# Tuning a minibinder against an IraD/Gp25-like protein

Our target was an IraD/Gp25-like domain-containing protein from Roseobacteraceae, represented by this sequence: MAGLATTSLRRIDDAAHLEQSIADILMTPVGSRVMRRDYGSRLAEIVDQPMNGETVVDIFLATAEALAEWEPRFRARRVQVERAEAGRFDLVVEGDVAGVTRAVRTALGGGA

The starting design was a 63-residue minibinder: QRWTLEFSDDMEEFVKDFKKFQKGYPVTEKELEKFVRLFLIKTGRPISKKEIEEILKEFLKLL

Predicted complex (target, then binder):
Amino acid sequence: MAGLATTSLRRIDDAAHLEQSIADILMTPVGSRVMRRDYGSRLAEIVDQPMNGETVVDIFLATAEALAEWEPRFRARRVQVERAEAGRFDLVVEGDVAGVTRAVRTALGGGA
Amino acid sequence: QRWTLEFSDDMEEFVKDFKKFQKGYPVTEKELEKFVRLFLIKTGRPISKKEIEEILKEFLKLL
């Protein structure tokens, strides 16, 4: 019986799809989708800026704005910027969906 | 290098996070306003000039 969860009314594959949606929102540059040109986040524009305290706040704000717009069911509680340098960083977003804590890691920039 | 923001519903906790990020950086009203916007998003309040000014005033009392 694939997909049965032992702890909630939601199936495990539904949670995985939501986590993938969050990663997709954050990694998709605004204006890059033909069918939804406002979809995504500004993070791709920010990643090339010098990595300092002002840029980090811009990263936090862009993350919060994008998730509030495109995945409002996700209540972000914590955002971490890791391995940060000009041109790349890792982003970890932790939050709650339907009472369950989720963490999503994605990488911006780097071209790798 | 690693940076962490906790999205707290408590304004005092949120200001503690702002103070961590300002360590070693000049504090400007523009930077503080970004943090006010973050607080408004987290608490589900409208992002408007009125709300920004109201919350900014409260943040300044806590700095």

The site had two parts. Along a target strand running from Arg75 to Glu82, the binder laid its own N-terminal strand, held by backbone hydrogen bonds. Next door, a target helix offered Val57, Phe60, Leu61 and Ala64, a hydrophobic patch bordered by acidic residues, which the binder's helices covered.

All the structures and outcomes here were predicted by a model, and none was checked by experiment.

## Trial 1: Asp9 to Thr and Leu38 to Trp

The first trial changed the binder's Asp9 to Thr and Leu38 to Trp, and it ranked far lower than the start. Leu38 had rested against the target's Phe60 and Leu61, while Asp9 only grazed its Arg75. The variant could not be placed reliably on the target. The bulky indole may not have fitted, though neither mutation was tested alone.

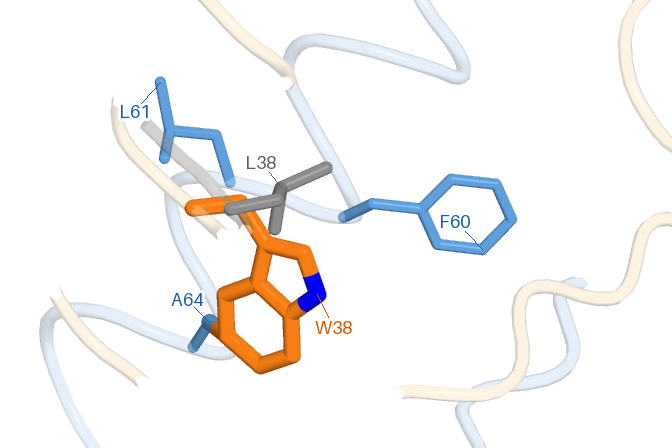
Leu38 to Trp, with the old side chain in gray, the new one in orange, and the target's Phe60, Leu61 and Ala64 in blue. Throughout, dashed lines are the polar contacts of just the one model drawn; the text counts only contacts that most of the models share.

## Trial 2: Arg2 to Trp and Leu38 to Phe

With Arg2 to Trp and Leu38 to Phe, the binder came out far behind in the prediction. Arg2 had lain against the target's Glu82, but now no dependable complex emerged. A second aromatic at position 38 suggested limited room beside the target helix, although Trp2 could have shared the blame.

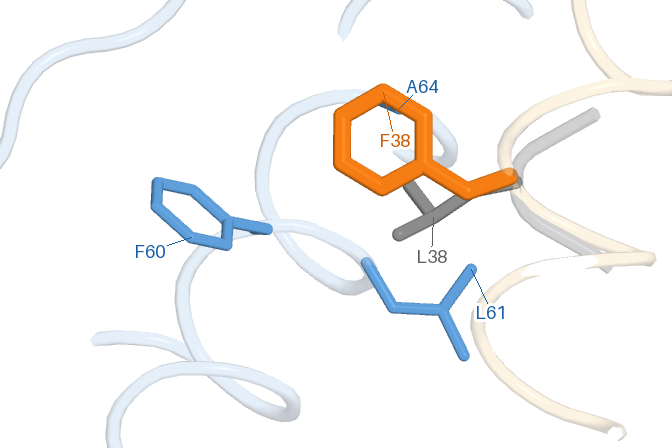
Leu38 to Phe beside the target's Phe60, Leu61 and Ala64.

## Trial 3: Asp9 to Asn and Glu31 to Ile

Together, Asp9 to Asn and Glu31 to Ile were predicted to be roughly neutral, and were not kept. The binder's Glu31 had sat close to a like charge, the target's Glu54. Ile31 just brushed target Val57, the binder's Lys34 gained a salt bridge to Glu54, and Asn9 made no lasting contact. The charges looked better matched, yet no net benefit followed.

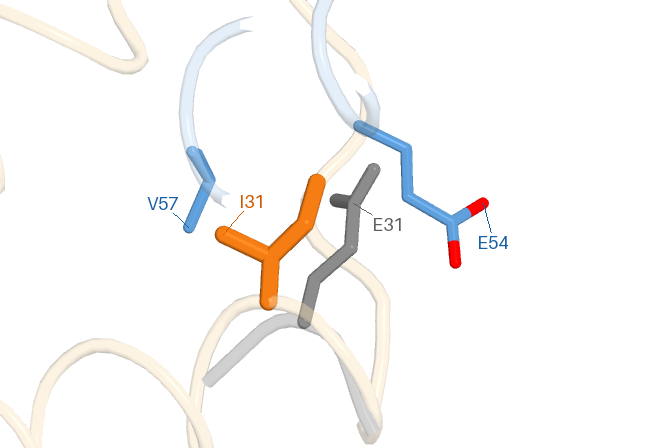
Glu31 to Ile near the target's Glu54 and Val57.

## Trial 4: Phe21 to Gly

Changing Phe21 to Gly was predicted to weaken binding severely. This ring had reached from the binder's first helix to the target's Phe60, and without it the binder's placement became uncertain. Glycine removes the side chain and also tends to loosen a helix, so both packing and fold may have suffered.

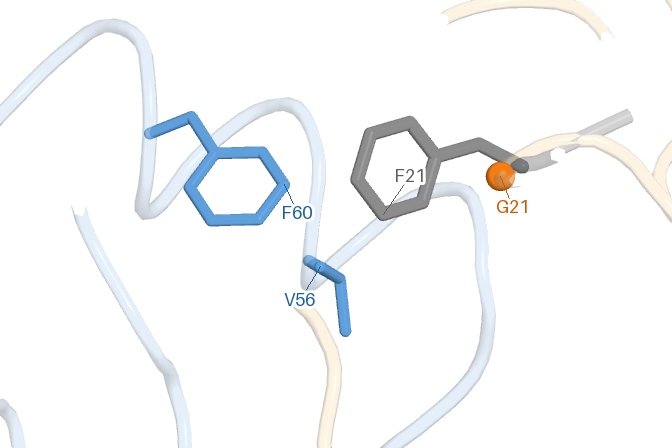
Phe21 to Gly, shown with the target's Val56 and Phe60.

## Trial 5: Leu38 to Ala

Leu38 to Ala, on its own, was computed to be highly unfavorable. No convincing complex remained, presumably because a methyl group could not cover the target's Phe60 and Leu61 as leucine had. Taken with the aromatic variants, this suggested that position 38 needed a medium-sized hydrophobic side chain.

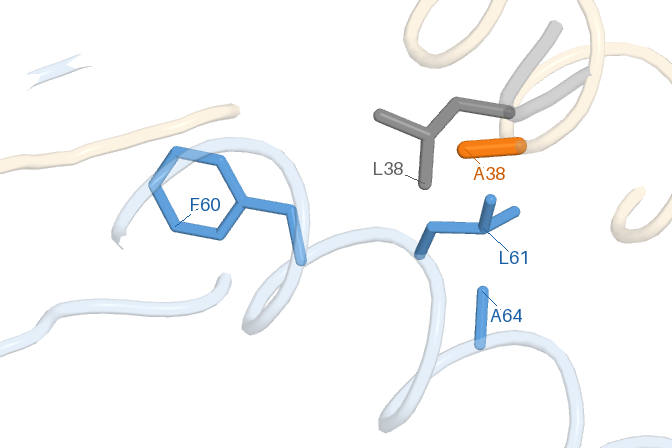
Leu38 to Ala opposite the target's Phe60, Leu61 and Ala64.

## Trial 6: Phe21 to Val and Lys34 to Arg

The binder carrying Phe21 to Val and Lys34 to Arg ranked lower. Val21 still touched the target's Phe60, and Arg34 kept the contact with target Val57 and the salt bridge to Asp58. However, the target's Leu61 lost touch with binder positions 34 and 37. Thinner hydrophobic coverage may have outweighed a new salt bridge between binder Asp9 and target Arg75.

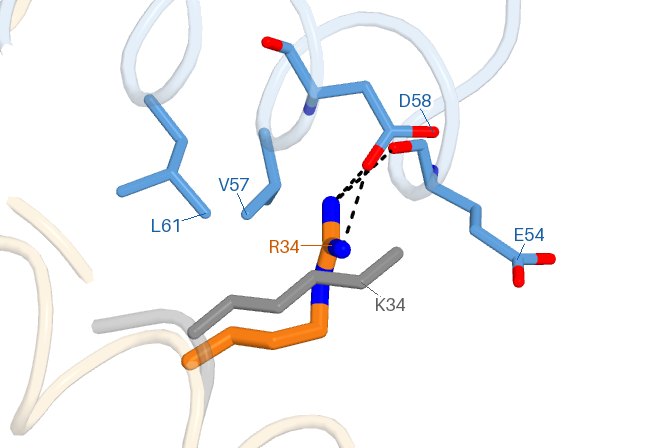
Lys34 to Arg among the target's Glu54, Val57, Asp58 and Leu61.

## Trial 7: Phe7 to Glu

Phe7 to Glu was predicted to be strongly deleterious. From the loop after the binder's strand, Phe7 had nestled among the target's Ala64, Ala76, Arg77 and Val79, with a backbone hydrogen bond to Arg77. The glutamate variant found no well-defined binding position, probably because burying a charge in that largely nonpolar spot was costly.

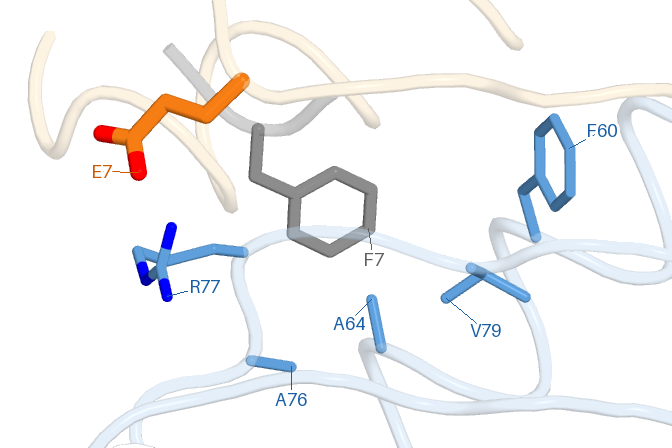
Phe7 to Glu with the target's Phe60, Ala64, Ala76, Arg77 and Val79.

## Trial 8: Arg2 to Asn

Arg2 to Asn came out ahead in the prediction and replaced the start as the current lead. Sitting just before the binder's strand, Asn2 kept the contact with the target's Glu82 and added a hydrogen bond to the backbone of its Arg83. The short amide plausibly helped fasten that end of the strand pairing.

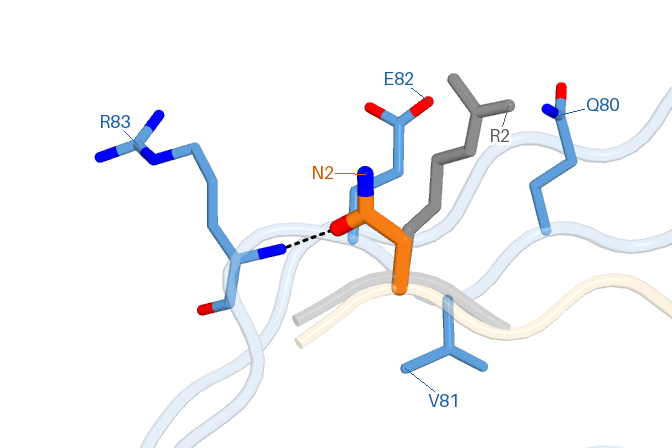
Arg2 to Asn alongside target residues Gln80 through Arg83.

## Trial 9: Phe21 to Trp

Against the current lead, Phe21 to Trp was computed to be unfavorable. In that lead, Phe21 touched the target's Val56, Val57 and Phe60; tryptophan retained only Val57. Farther off, the binder's Gln1 lost backbone hydrogen bonds to target Arg83 and Ala84, and its Phe7 parted from target Ala64. The larger ring seemed to shift how the whole binder sat.

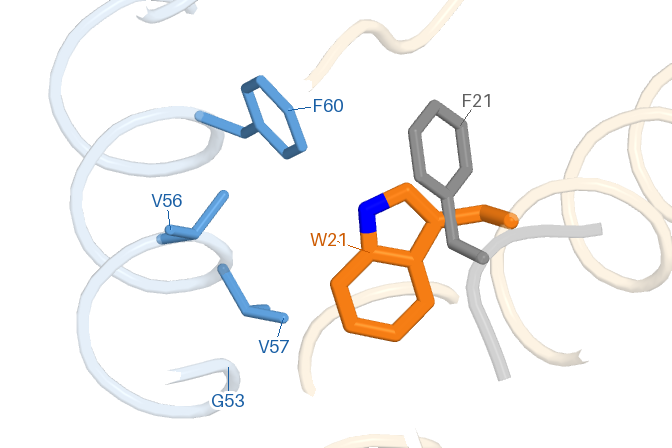
Phe21 to Trp near the target's Val56, Val57 and Phe60, with the old binder laid onto the new pose.

## Trial 10: Asn2 to Trp

Turning Asn2 to Trp was predicted to weaken binding. Trp2 lay against the target's Gln80 and Glu82 but gave up the hydrogen bond to Arg83. The binder's Gln1 and Thr4 also lost their links to target Ala84 and Gln80, respectively. A new salt bridge from binder Arg37 to target Glu65 apparently did not compensate.

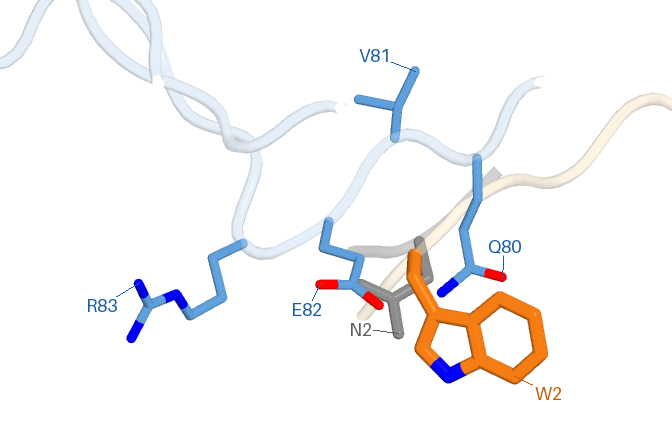
Asn2 to Trp beside target residues Gln80 through Arg83.

## Trial 11: Leu5 to Phe

Leu5 to Phe ranked higher and joined Asn2 in the current lead. Like leucine, this strand residue touched the target's Phe60 and paired with the backbone of Val79; its ring may simply have filled the space better. Elsewhere, binder Tyr25 gained a hydrogen bond to the backbone of target Glu54, and binder Arg37 bridged to Glu65, while binder Trp3 lost its packing against Val81.

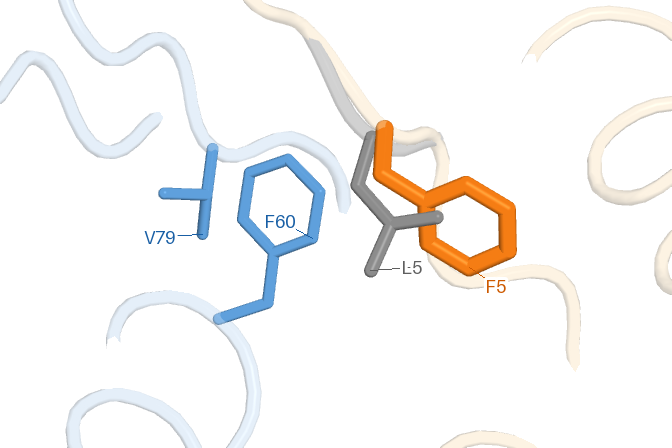
Leu5 to Phe next to the target's Phe60 and Val79.

## Trial 12: Asn2 to His and Asp9 to Tyr

Combining Asn2 to His with Asp9 to Tyr left the binder far behind in the prediction. His2 stayed against the target's Glu82 but lacked the hydrogen bond to Arg83, and binder Gln1 lost its bond to target Ala84. Tyr9 touched and hydrogen-bonded to target Arg75, where Asp9 had held no stable contact. This exchange did not readily explain so large a drop.

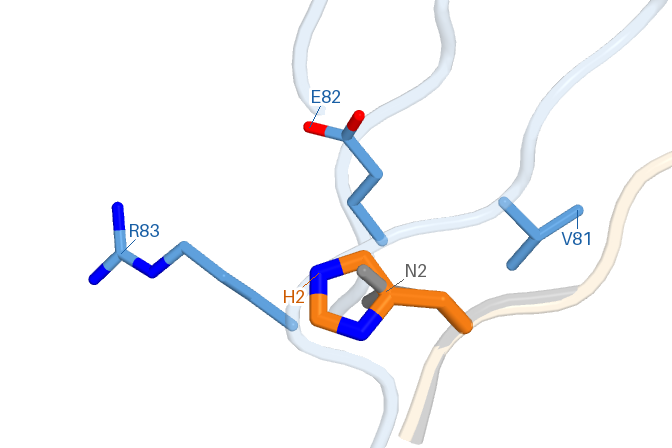
Asn2 to His with the target's Val81, Glu82 and Arg83.

## Trial 13: Phe7 to Glu and Lys34 to Ile

Phe7 to Glu with Lys34 to Ile ranked far lower. The predicted complex was too uncertain for its contacts to be read. Isoleucine could not reproduce the salt bridge from Lys34 to the target's Asp58, but Glu7 alone had already derailed the starting design and may have sufficed here.

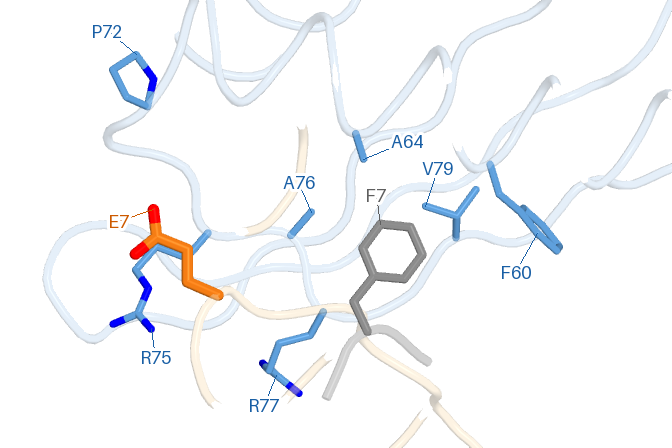
Phe7 to Glu near the target's Ala64, Ala76, Arg77 and Val79, with the variant laid onto the earlier design's pose.

## Trial 14: Trp3 to Tyr

Trp3 to Tyr, in the binder's strand, was predicted to be deleterious. Tryptophan had covered the target's Asn52, Gly53 and Val56. Tyrosine kept Val56 and the backbone pairing with Val81, but leaned toward Val81 and Ala84, and binder Tyr25 lost its bond to target Glu54. The smaller ring perhaps held the start of the target helix less well.

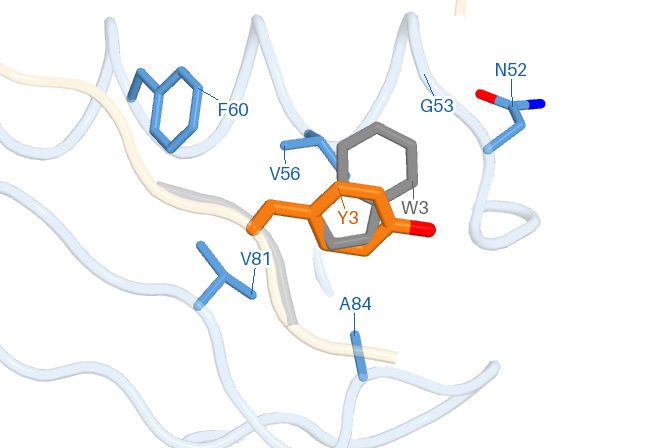
Trp3 to Tyr amid the target's Asn52, Gly53, Val56, Val81 and Ala84.

## Trial 15: Thr4 to His and Phe7 to Leu

Thr4 to His and Phe7 to Leu were together predicted to strengthen binding, and both entered the current lead. His4 touched the target's Arg78 and Gln80, as threonine had. Leu7 kept target Ala76 and Arg77, including the backbone hydrogen bond, but no longer reached Ala64 or Val79, and binder Gln1 lost its bond to Ala84. The contacts did not explain the gain, and neither mutation could be credited alone.

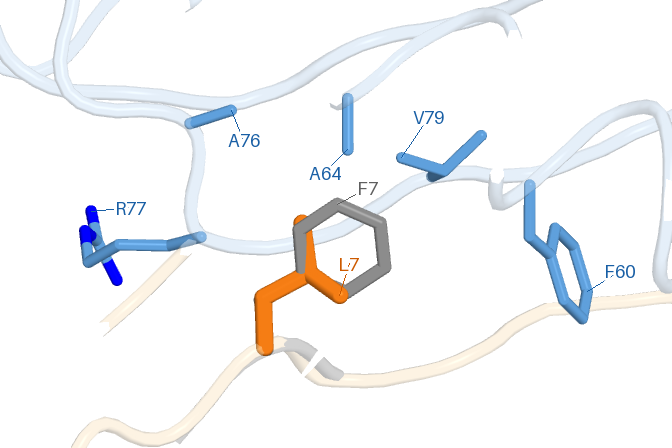
Phe7 to Leu among the target's Phe60, Ala64, Ala76, Arg77 and Val79.

## Trial 16: Ile41 to Arg

In the binder's second helix, Ile41 to Arg was computed to be very unfavorable. Isoleucine had sat against the target's Ala64 and Glu65, whereas arginine merely skimmed Ala68 and Ala76. Binder Arg37 lost its salt bridge to Glu65, and binder Lys42 its hydrogen bond to the Ala76 backbone. Despite the nearby acid, this position appeared to need compact hydrophobic packing.

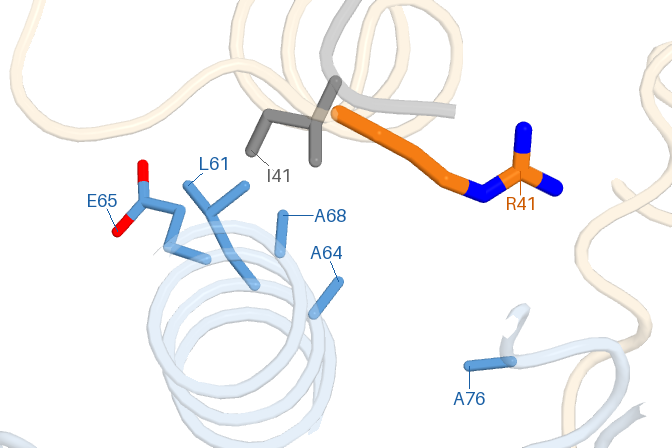
Ile41 to Arg facing the target's Ala64, Glu65, Ala68 and Ala76.

## Trial 17: Phe35 to Tyr

Phe35 to Tyr, in the same helix, ranked far lower than the current lead. Either ring touched the target's Val57, but with tyrosine the binder's Phe21 lost Val57 and its Tyr25 lost the bond to Glu54, even as contacts grew along the target strand. The added hydroxyl may have been hard to bury, disturbing how the binder's helices packed.

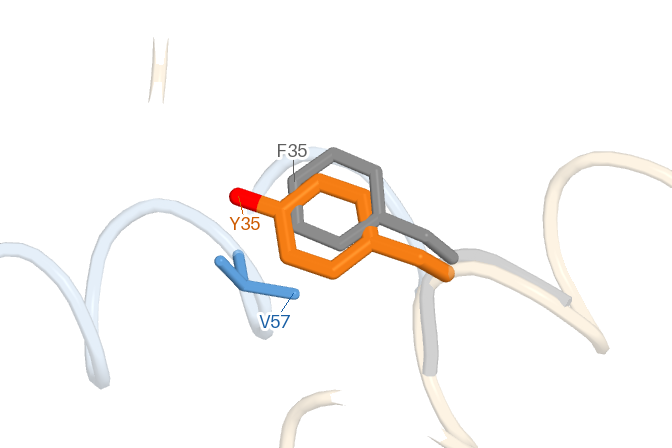
Phe35 to Tyr beside the target's Val57.

## Trial 18: Trp3 to Tyr and Phe18 to Leu

Trp3 to Tyr paired with Phe18 to Leu came out about level in the prediction, so the current lead stood. Tyr3 again traded the target's Gly53 for Val81 and Ala84. Binder Tyr25 lost its bond to Glu54, while binder Gln1 gained backbone bonds to Arg83 and Ala84. Position 18, in the binder's first helix, made no consistent target contact before or after. Why tyrosine was tolerated this time was unclear, since the lead had changed and a second mutation was present.

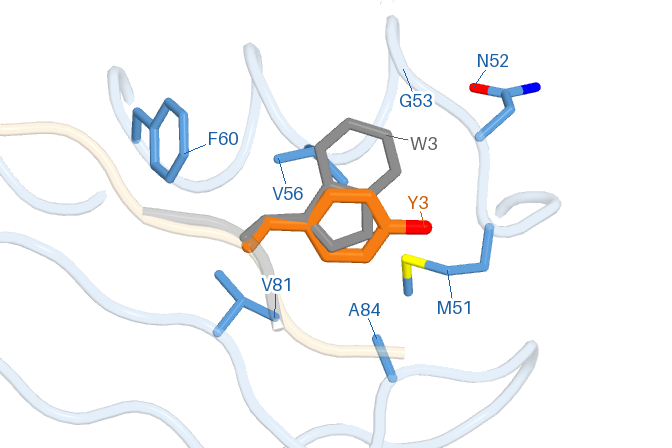
Trp3 to Tyr with the target's Gly53, Val56, Phe60, Val81 and Ala84.

## The resulting design

The best design overall came from trial 15 and carried Arg2 to Asn, Thr4 to His, Leu5 to Phe and Phe7 to Leu. It ranked far higher than the start, and its interface was predicted with confidence.

Its sequence was: QNWHFELSDDMEEFVKDFKKFQKGYPVTEKELEKFVRLFLIKTGRPISKKEIEEILKEFLKLL

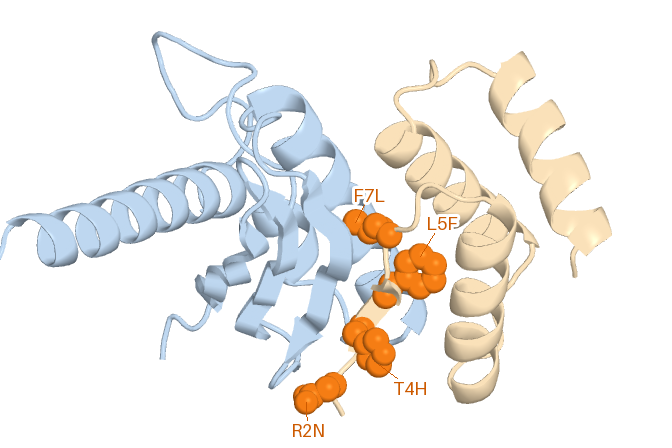
The whole final complex, with the target in pale blue, the binder in pale orange, and side chains that differ from the start as orange spheres.

## What this target wanted from a binder

The predictions favored backbone pairing from binder positions 3, 5 and 7 to the target's Val81, Val79 and Arg77, with hydrophobic side chains at those positions. Tryptophan was the safer choice at 3, phenylalanine beat leucine at 5, and position 7 accepted leucine or phenylalanine but not glutamate. Asparagine did best at 2, although its hydrogen bond to target Arg83 did not persist in the final model.

Over the target helix, they favored closely fitted nonpolar residues on the binder: Phe21, Phe35, Leu38 and Ile41. At the rim, the binder's Lys34 and Arg37 met the target's Asp58 and Glu65, though an extra salt bridge never guaranteed a higher rank.

The changes to avoid, by these predictions, were shrinking or enlarging Phe21, shrinking Leu38 and probably enlarging it, and bringing a hydroxyl or a charge into that hydrophobic core.